The surface of TolA covered by the modelled binder was a stretch of helix together with the neighbouring strands and loops. TolA is a cell envelope integrity protein of Gammaproteobacteria, and the binder was an antibody Fv. Every structure and every effect on binding described here came from calculation, and none from experiment.

The target sequence, possibly a single domain of TolA: MEAERAAEQAGQRRPESVSSSASGADINNYVNTIRATIQRRLDASKYAGQRCSLTLHLSRDGTVQAVDHLTGDDNLCNDALAAIYEIDKFPSPPSDGVYAVFKDATLSLRL

The starting Fv: VH: EVQLVQSGAEVKKPGSSVKVSCKASGYTSTWAYMHWVRQAPGQGLEWIGEISISYGATKYNQKFKDRATLTVDKSTSTAYMELSSLRSEDTAVYYCARAEGDKNRGIFEVWGQGTLVTVSS VL: DIQMTQSPSSVSASVGDRVTITCKASQSVISFLAWYQQKPGKSPKLLIYKAGTLGSGVPSRFSDSGSGTDFTLTISSLQPEDFATYFCQQSYSLQYTFGGGTKVEIK

Binder residues are marked HC for the heavy chain or LC for the light chain, and numbering runs sequentially along each sequence, without an antibody scheme. Each mutant was made from, and compared with, the reference, meaning the best design up to that point. The first reference was the starting Fv, which could not be placed on TolA with confidence.

HC Lys103Pro, in CDR-H3, was predicted to be damaging. It exchanged a flexible, positively charged side chain for a ring that restricts the backbone. Neither the reference nor the mutant had a dependable binding geometry, so the loss could not be traced to a contact.

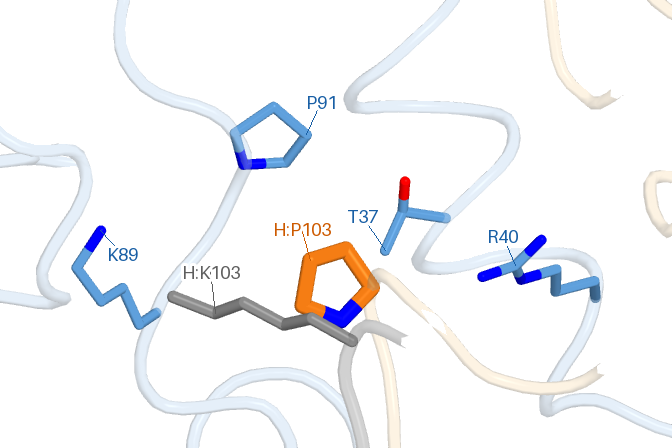
HC Lys103Pro with the old binder laid onto the new pose, showing the old side chain in gray, the new one in orange and TolA Thr37, Arg40, Lys89 and Pro91 in blue. In every panel, a dashed line is a polar contact in that particular model; the text goes by what most predictions agree on, which may be fewer bonds.

With LC Tyr92Arg, in CDR-L3, predicted affinity fell. A flat aromatic side chain gave way to a long cationic one. The position of the Fv remained uncertain, leaving no way to tell whether the missing ring or the added charge mattered more.

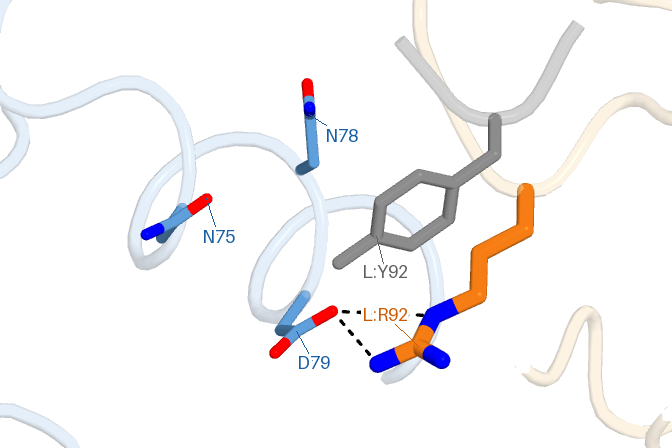
LC Tyr92Arg, shown with TolA Asn75, Asn78 and Asp79.

The double mutant combining HC Tyr55Arg in CDR-H2 with LC Tyr92Asn in CDR-L3 was inferior by the score. Each chain lost a tyrosine, a residue that can both pack and form hydrogen bonds. There were no reliable contacts to compare, and the effects of the substitutions could not be separated.

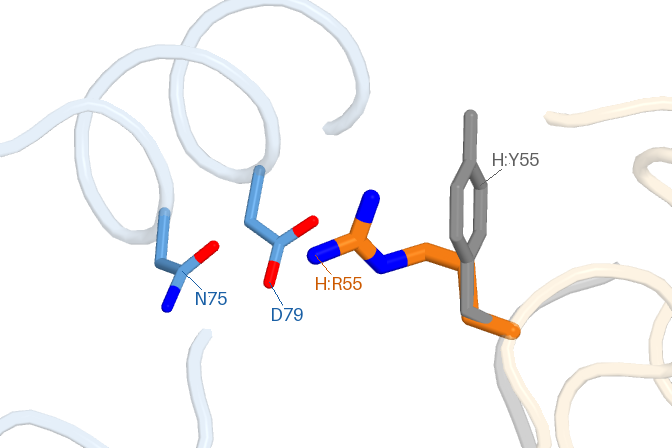
HC Tyr55Arg with TolA Asn75 and Asp79, the old binder superposed on the new pose.

LC Ser93Gln, in CDR-L3, was expected to reduce affinity. The side chain stayed polar and neutral but grew longer. The modelled complex was again too uncertain to supply a reason.

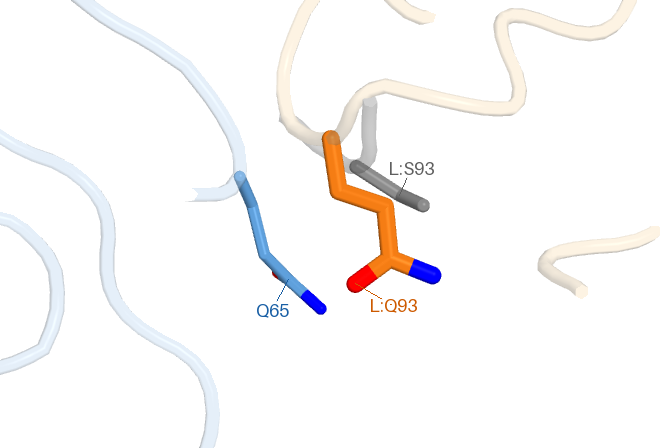
LC Ser93Gln with TolA Gln65, the old binder laid onto the new pose.

Predicted affinity was lower for HC Arg105Ile, in CDR-H3. A branched hydrocarbon replaced a charged hydrogen-bond donor, and the Fv still had no well-defined place on the target.

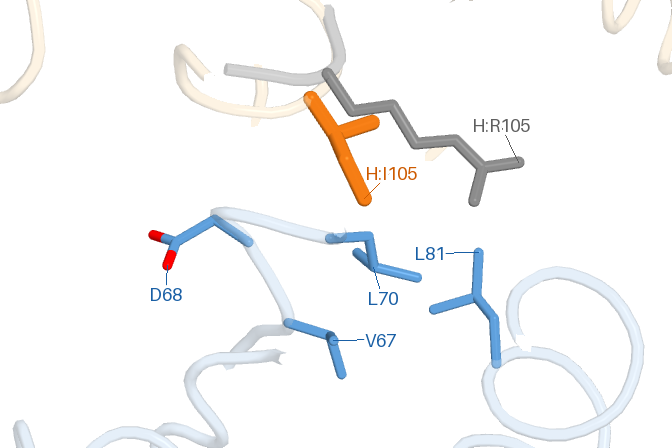
HC Arg105Ile with TolA Val67, Asp68, Leu70 and Leu81, the old binder superposed on the new pose.

HC Arg105Trp, at the same position, was predicted to be damaging. Tryptophan offered bulk and a ring NH but no charge, and the pose stayed unresolved. Neither an aliphatic nor an aromatic side chain had matched arginine, and the starting Fv remained the reference.

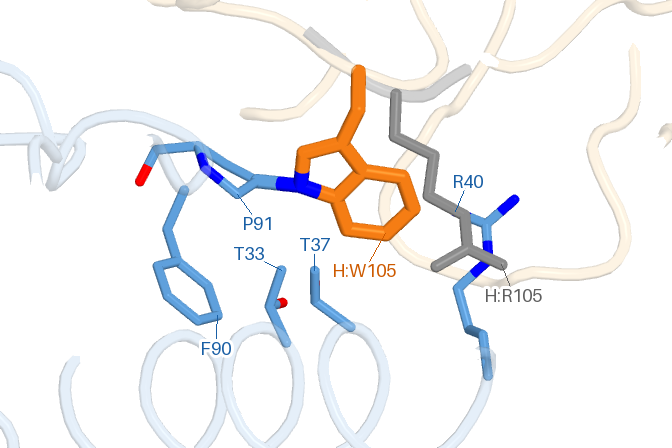
HC Arg105Trp with TolA Thr33, Thr37, Arg40, Phe90 and Pro91, the old binder laid onto the new pose.

When HC Trp31Tyr in CDR-H1 was combined with HC Asp102Val in CDR-H3, predicted affinity rose sharply. The Fv now adopted a confident pose, with HC Tyr31 resting against TolA Gln65 and HC Val102 against TolA Gln65 and Tyr85, spanning strand and helix. Valine may have spared the interface the cost of burying a carboxylate, and tyrosine may have fitted more easily than the larger tryptophan, but neither could be credited alone. Both substitutions were carried into the new reference.

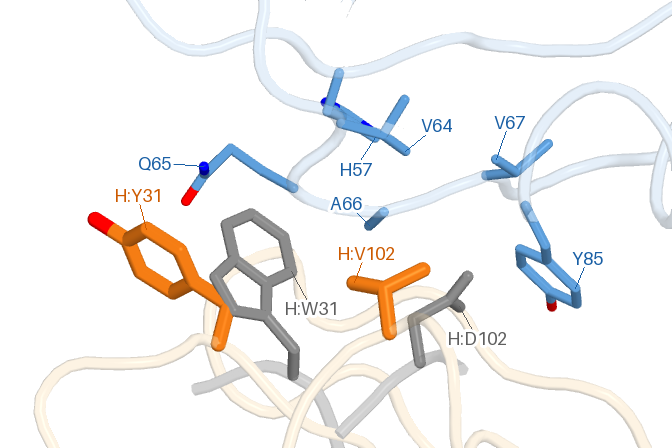
HC Asp102Val and HC Trp31Tyr, shown with TolA His57, Val64, Gln65, Ala66, Val67 and Tyr85.

HC Tyr33Phe, in CDR-H1, was predicted to be severely damaging. In the reference, this tyrosine lay against TolA Ala66 and was hydrogen-bonded to TolA Asp68 and the backbone of TolA Val67. With phenylalanine, the Fv could no longer be placed reliably. Only the hydroxyl had been removed, which pointed to that group as important, without establishing that its value lay in those particular bonds.

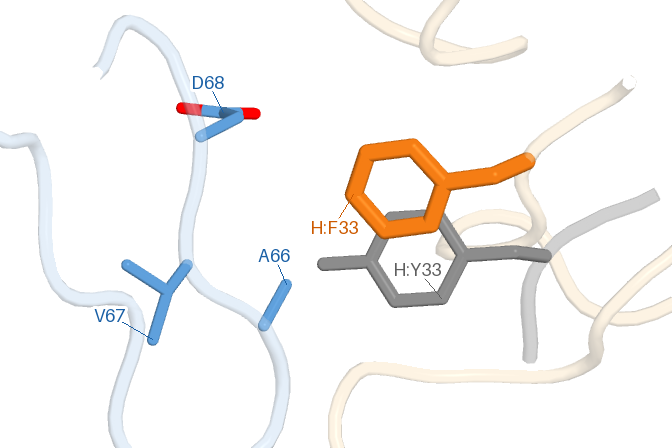
HC Tyr33Phe, shown with TolA Ala66, Val67 and Asp68.

HC Val102Ala, in CDR-H3, was predicted to be tolerated, with little change either way. Valine had touched TolA Gln65 and Tyr85, whereas alanine sat against TolA Val64. The position apparently accepted more than one small nonpolar side chain, and the particular contacts of valine seemed dispensable. The reference kept valine.

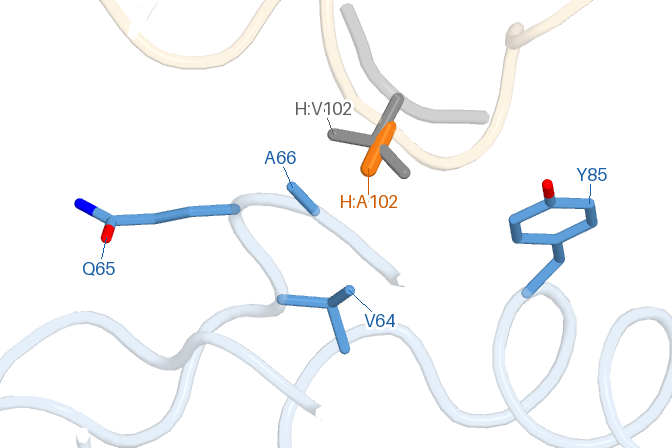
HC Val102Ala, shown with TolA Val64, Gln65, Ala66 and Tyr85.

The mutant carrying HC Val102Asp and HC Arg105Ala, both in CDR-H3, was far inferior by the score. In the reference, HC Arg105 formed hydrogen bonds to the backbone of TolA Val67 and to TolA Tyr85, against which it also packed, while HC Val102 met TolA Gln65 and Tyr85. The mutant had no trustworthy pose. Alanine could not reproduce the arginine's reach or hydrogen bonds, and aspartate returned a charge to a site that had suited nonpolar residues. Either or both could have caused the loss.

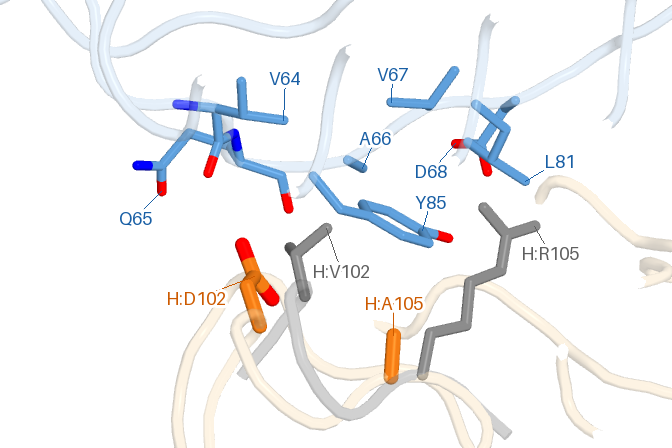
HC Arg105Ala and HC Val102Asp laid onto the earlier design's pose, with TolA Val64, Gln65, Ala66, Val67, Asp68, Leu81 and Tyr85.

LC Phe32Tyr, in CDR-L1, was expected to reduce affinity. The ring rested on Ala82 of the TolA helix both before and after, so the contacts did not explain the difference. Possibly the added hydroxyl was partly shielded from water without gaining a partner.

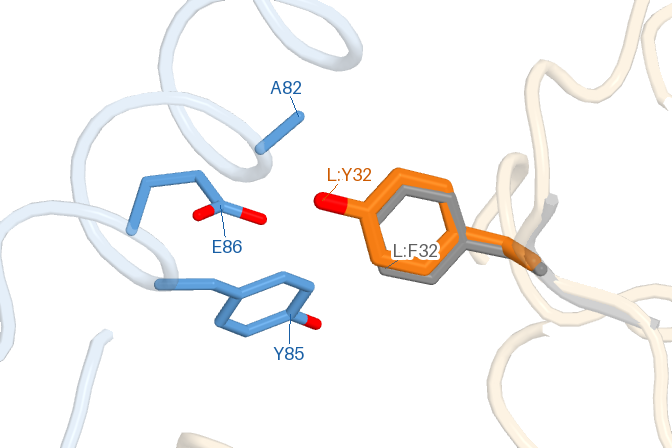
LC Phe32Tyr, shown with TolA Ala82, Tyr85 and Glu86.

HC Lys59Tyr, in CDR-H2, was predicted to be advantageous. The lysine had only grazed TolA Leu70, and the tyrosine made no consistent contact with the target in this model. Elsewhere, HC Tyr31 gained a hydrogen bond to TolA Gln65, while HC Tyr33 lost its hydrogen bonds to TolA Asp68 and the TolA Val67 backbone. These shifts suggested some resettling of the interface but did not clearly account for the gain. The mutant became the reference.

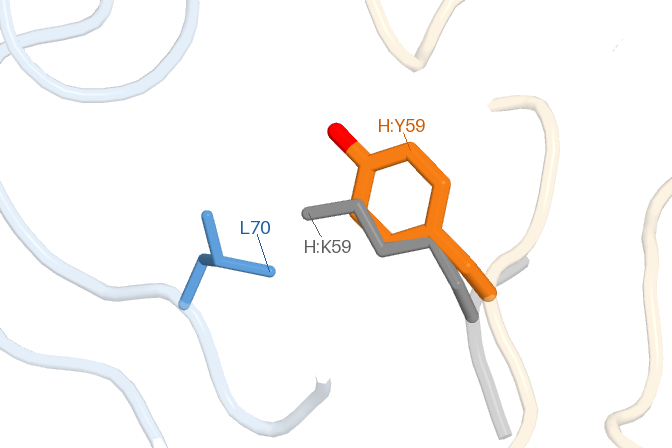
HC Lys59Tyr, shown with TolA Leu70.

With LC Tyr92Asn alone, predicted affinity fell steeply. This CDR-L3 tyrosine had packed against Asn78 and Asp79 on the TolA helix and formed a hydrogen bond with the latter. The mutant lost its well-defined pose. Asparagine can also form hydrogen bonds, but it probably lacked the length and broad surface needed to cover this part of the helix.

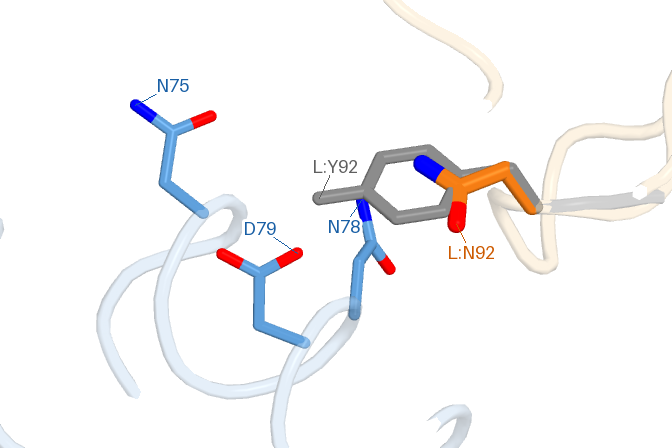
LC Tyr92Asn laid onto the earlier design's pose, with TolA Asn75, Asn78 and Asp79.

Predicted affinity was much lower for HC Tyr55Arg on its own. The CDR-H2 tyrosine had lain across TolA His57 and Ala66, with a hydrogen bond to TolA Gln65. Arginine still packed against TolA His57, added a hydrogen bond to it and formed salt bridges with TolA Asp68 and Asp104, but gave up the contacts with TolA Gln65 and Ala66. The fit of the tyrosine over the strands appeared to be worth more than the new charge pairs, which can contribute little once a flexible side chain has been immobilised and stripped of water.

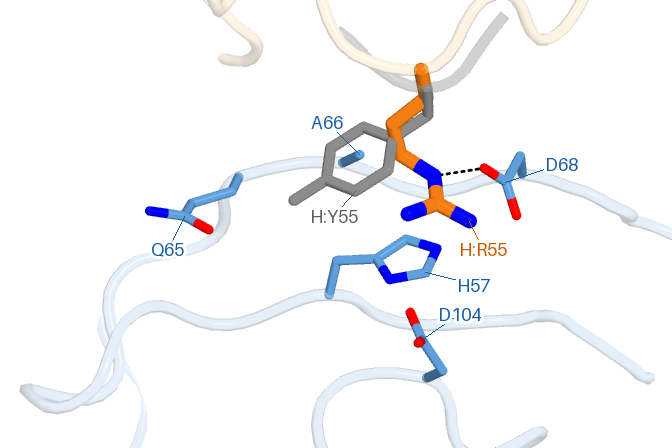
HC Tyr55Arg, shown with TolA His57, Gln65, Ala66, Asp68 and Asp104.

HC Tyr33Phe, repeated in the reference that now held HC Tyr59, was far inferior by the score. Here the CDR-H1 tyrosine only brushed TolA Ala66 and Val67, and phenylalanine kept no persistent contact. Such light contacts did not explain so large a loss, and the earlier hydrogen bonds could not account for both results. The hydroxyl might have helped to organise the binder's own loops, although that remained a conjecture.

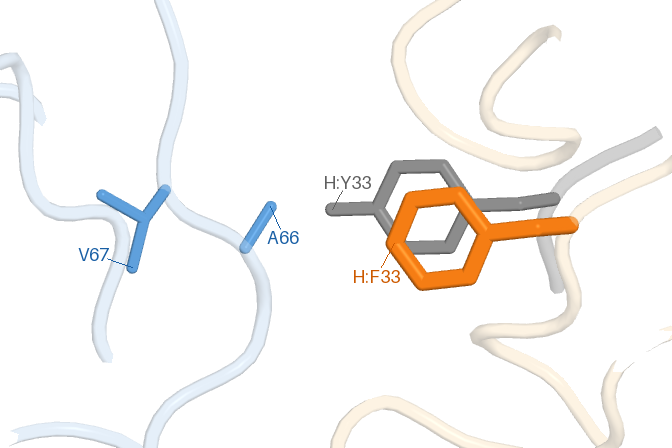
HC Tyr33Phe, shown with TolA Ala66 and Val67.

LC Ile30Arg, in CDR-L1, was expected to enhance affinity. Isoleucine had scarcely reached TolA Asp79, whereas arginine formed a salt bridge with it. The likely benefit was that a hydrophobic residue doing little beside a carboxylate had been replaced by a complementary charge, with almost no packing sacrificed. The substitution was carried forward into the reference.

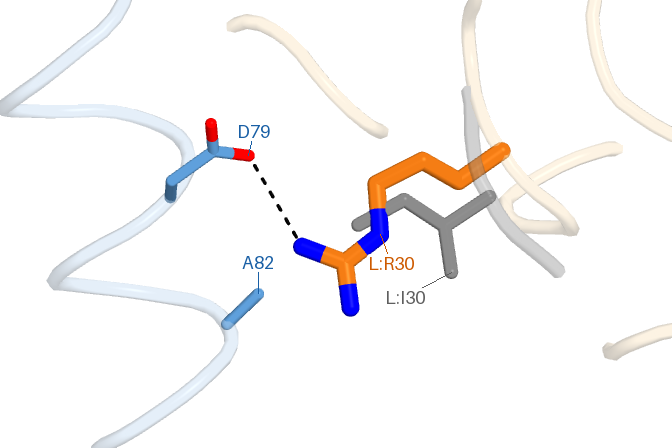
LC Ile30Arg, shown with TolA Asp79 and Ala82.

HC Tyr55Lys in CDR-H2, together with LC Ser93His in CDR-L3, was predicted to be strongly damaging. HC Tyr55 had covered TolA His57, Gln65 and Ala66 and was hydrogen-bonded to that glutamine, while LC Ser93 made only glancing contact with TolA Asn78. No dependable pose emerged for the mutant. Loss of the tyrosine was the likelier cause, given the result with arginine at that position, but a contribution from the bulkier histidine could not be excluded.

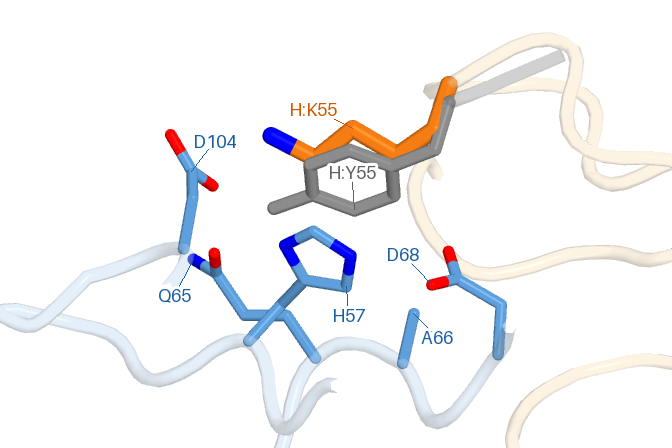
HC Tyr55Lys laid onto the earlier design's pose, with TolA His57, Gln65, Ala66, Asp68 and Asp104.

For HC Ala57Tyr, in CDR-H2, predicted affinity fell. Alanine had sat against TolA Asp68. Tyrosine kept that contact and extended to TolA His69, and LC Arg30 gained a salt bridge with TolA Glu86. The added contacts left the decline unexplained, though fitting a large ring in place of a methyl group may have strained the loop. Alanine was retained.

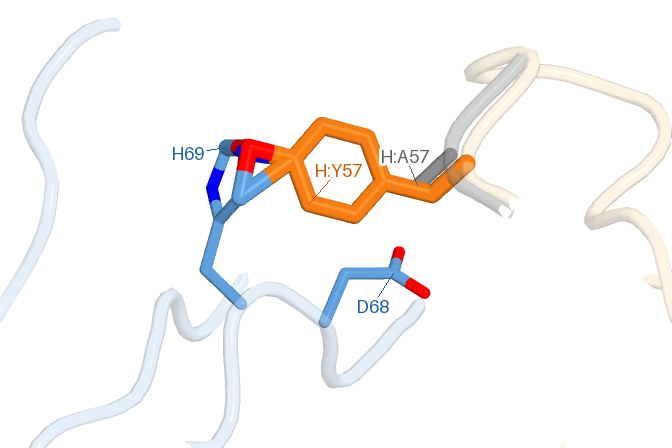
HC Ala57Tyr, shown with TolA Asp68 and His69.

The best design overall carried HC Trp31Tyr, HC Lys59Tyr, HC Asp102Val and LC Ile30Arg. Its predicted affinity was far higher than that of the starting Fv, and its interface was modelled with confidence.

Its sequence: VH: EVQLVQSGAEVKKPGSSVKVSCKASGYTSTYAYMHWVRQAPGQGLEWIGEISISYGATYYNQKFKDRATLTVDKSTSTAYMELSSLRSEDTAVYYCARAEGVKNRGIFEVWGQGTLVTVSS VL: DIQMTQSPSSVSASVGDRVTITCKASQSVRSFLAWYQQKPGKSPKLLIYKAGTLGSGVPSRFSDSGSGTDFTLTISSLQPEDFATYFCQQSYSLQYTFGGGTKVEIK

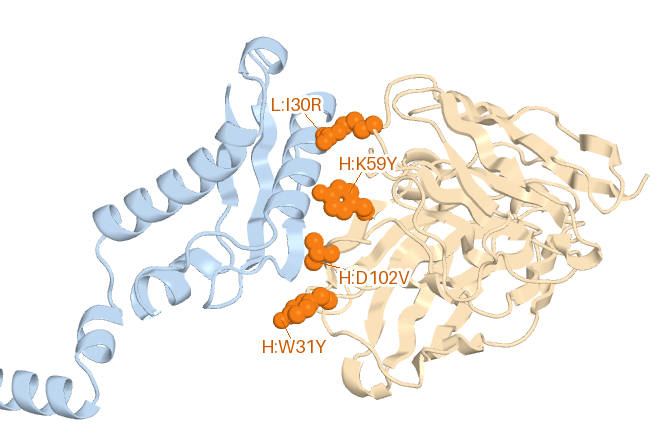
The whole final complex, with TolA in pale blue, the Fv in pale orange and the side chains that differ from the start as orange spheres.

Over the TolA strands, the predictions favoured tyrosines that combined packing with hydrogen bonding. HC Tyr31 and HC Tyr55 did both at TolA Gln65, and HC Tyr55 also covered TolA His57 and Ala66. In the final model, HC Tyr59 lay against TolA Asp68 and was hydrogen-bonded to the backbone of TolA His69 and Leu70, contacts not seen consistently when it was introduced. Alanine was preferred to tyrosine at HC 57, and tyrosine was strongly preferred to phenylalanine at HC 33, even when it hardly touched the target.

Between strand and helix, the favoured CDR-H3 had a small nonpolar residue at HC 102, either valine or alanine, and arginine at HC 105 linking the TolA Val67 backbone to TolA Tyr85. HC Lys103 formed a salt bridge with TolA Asp88. Along the helix, the models preferred arginine at LC 30 opposite TolA Asp79, tyrosine at LC 92 over TolA Asn78 and Asp79, and phenylalanine at LC 32 on TolA Ala82. LC Leu94, which was never varied, packed against TolA Leu81.

The predictions argued most strongly against replacing HC Tyr33, HC Tyr55 or LC Tyr92, and also against adding a hydroxyl at LC 32 or a large ring at HC 57. Proline at HC 103, large hydrophobic residues at HC 105 and glutamine at LC 93 were disfavoured, though only in complexes of uncertain geometry, and aspartate at HC 102 was suspect but never tested alone. Pairing a positive charge with an acidic TolA residue was favoured where the outgoing side chain did little, and disfavoured where it displaced a well-packed tyrosine.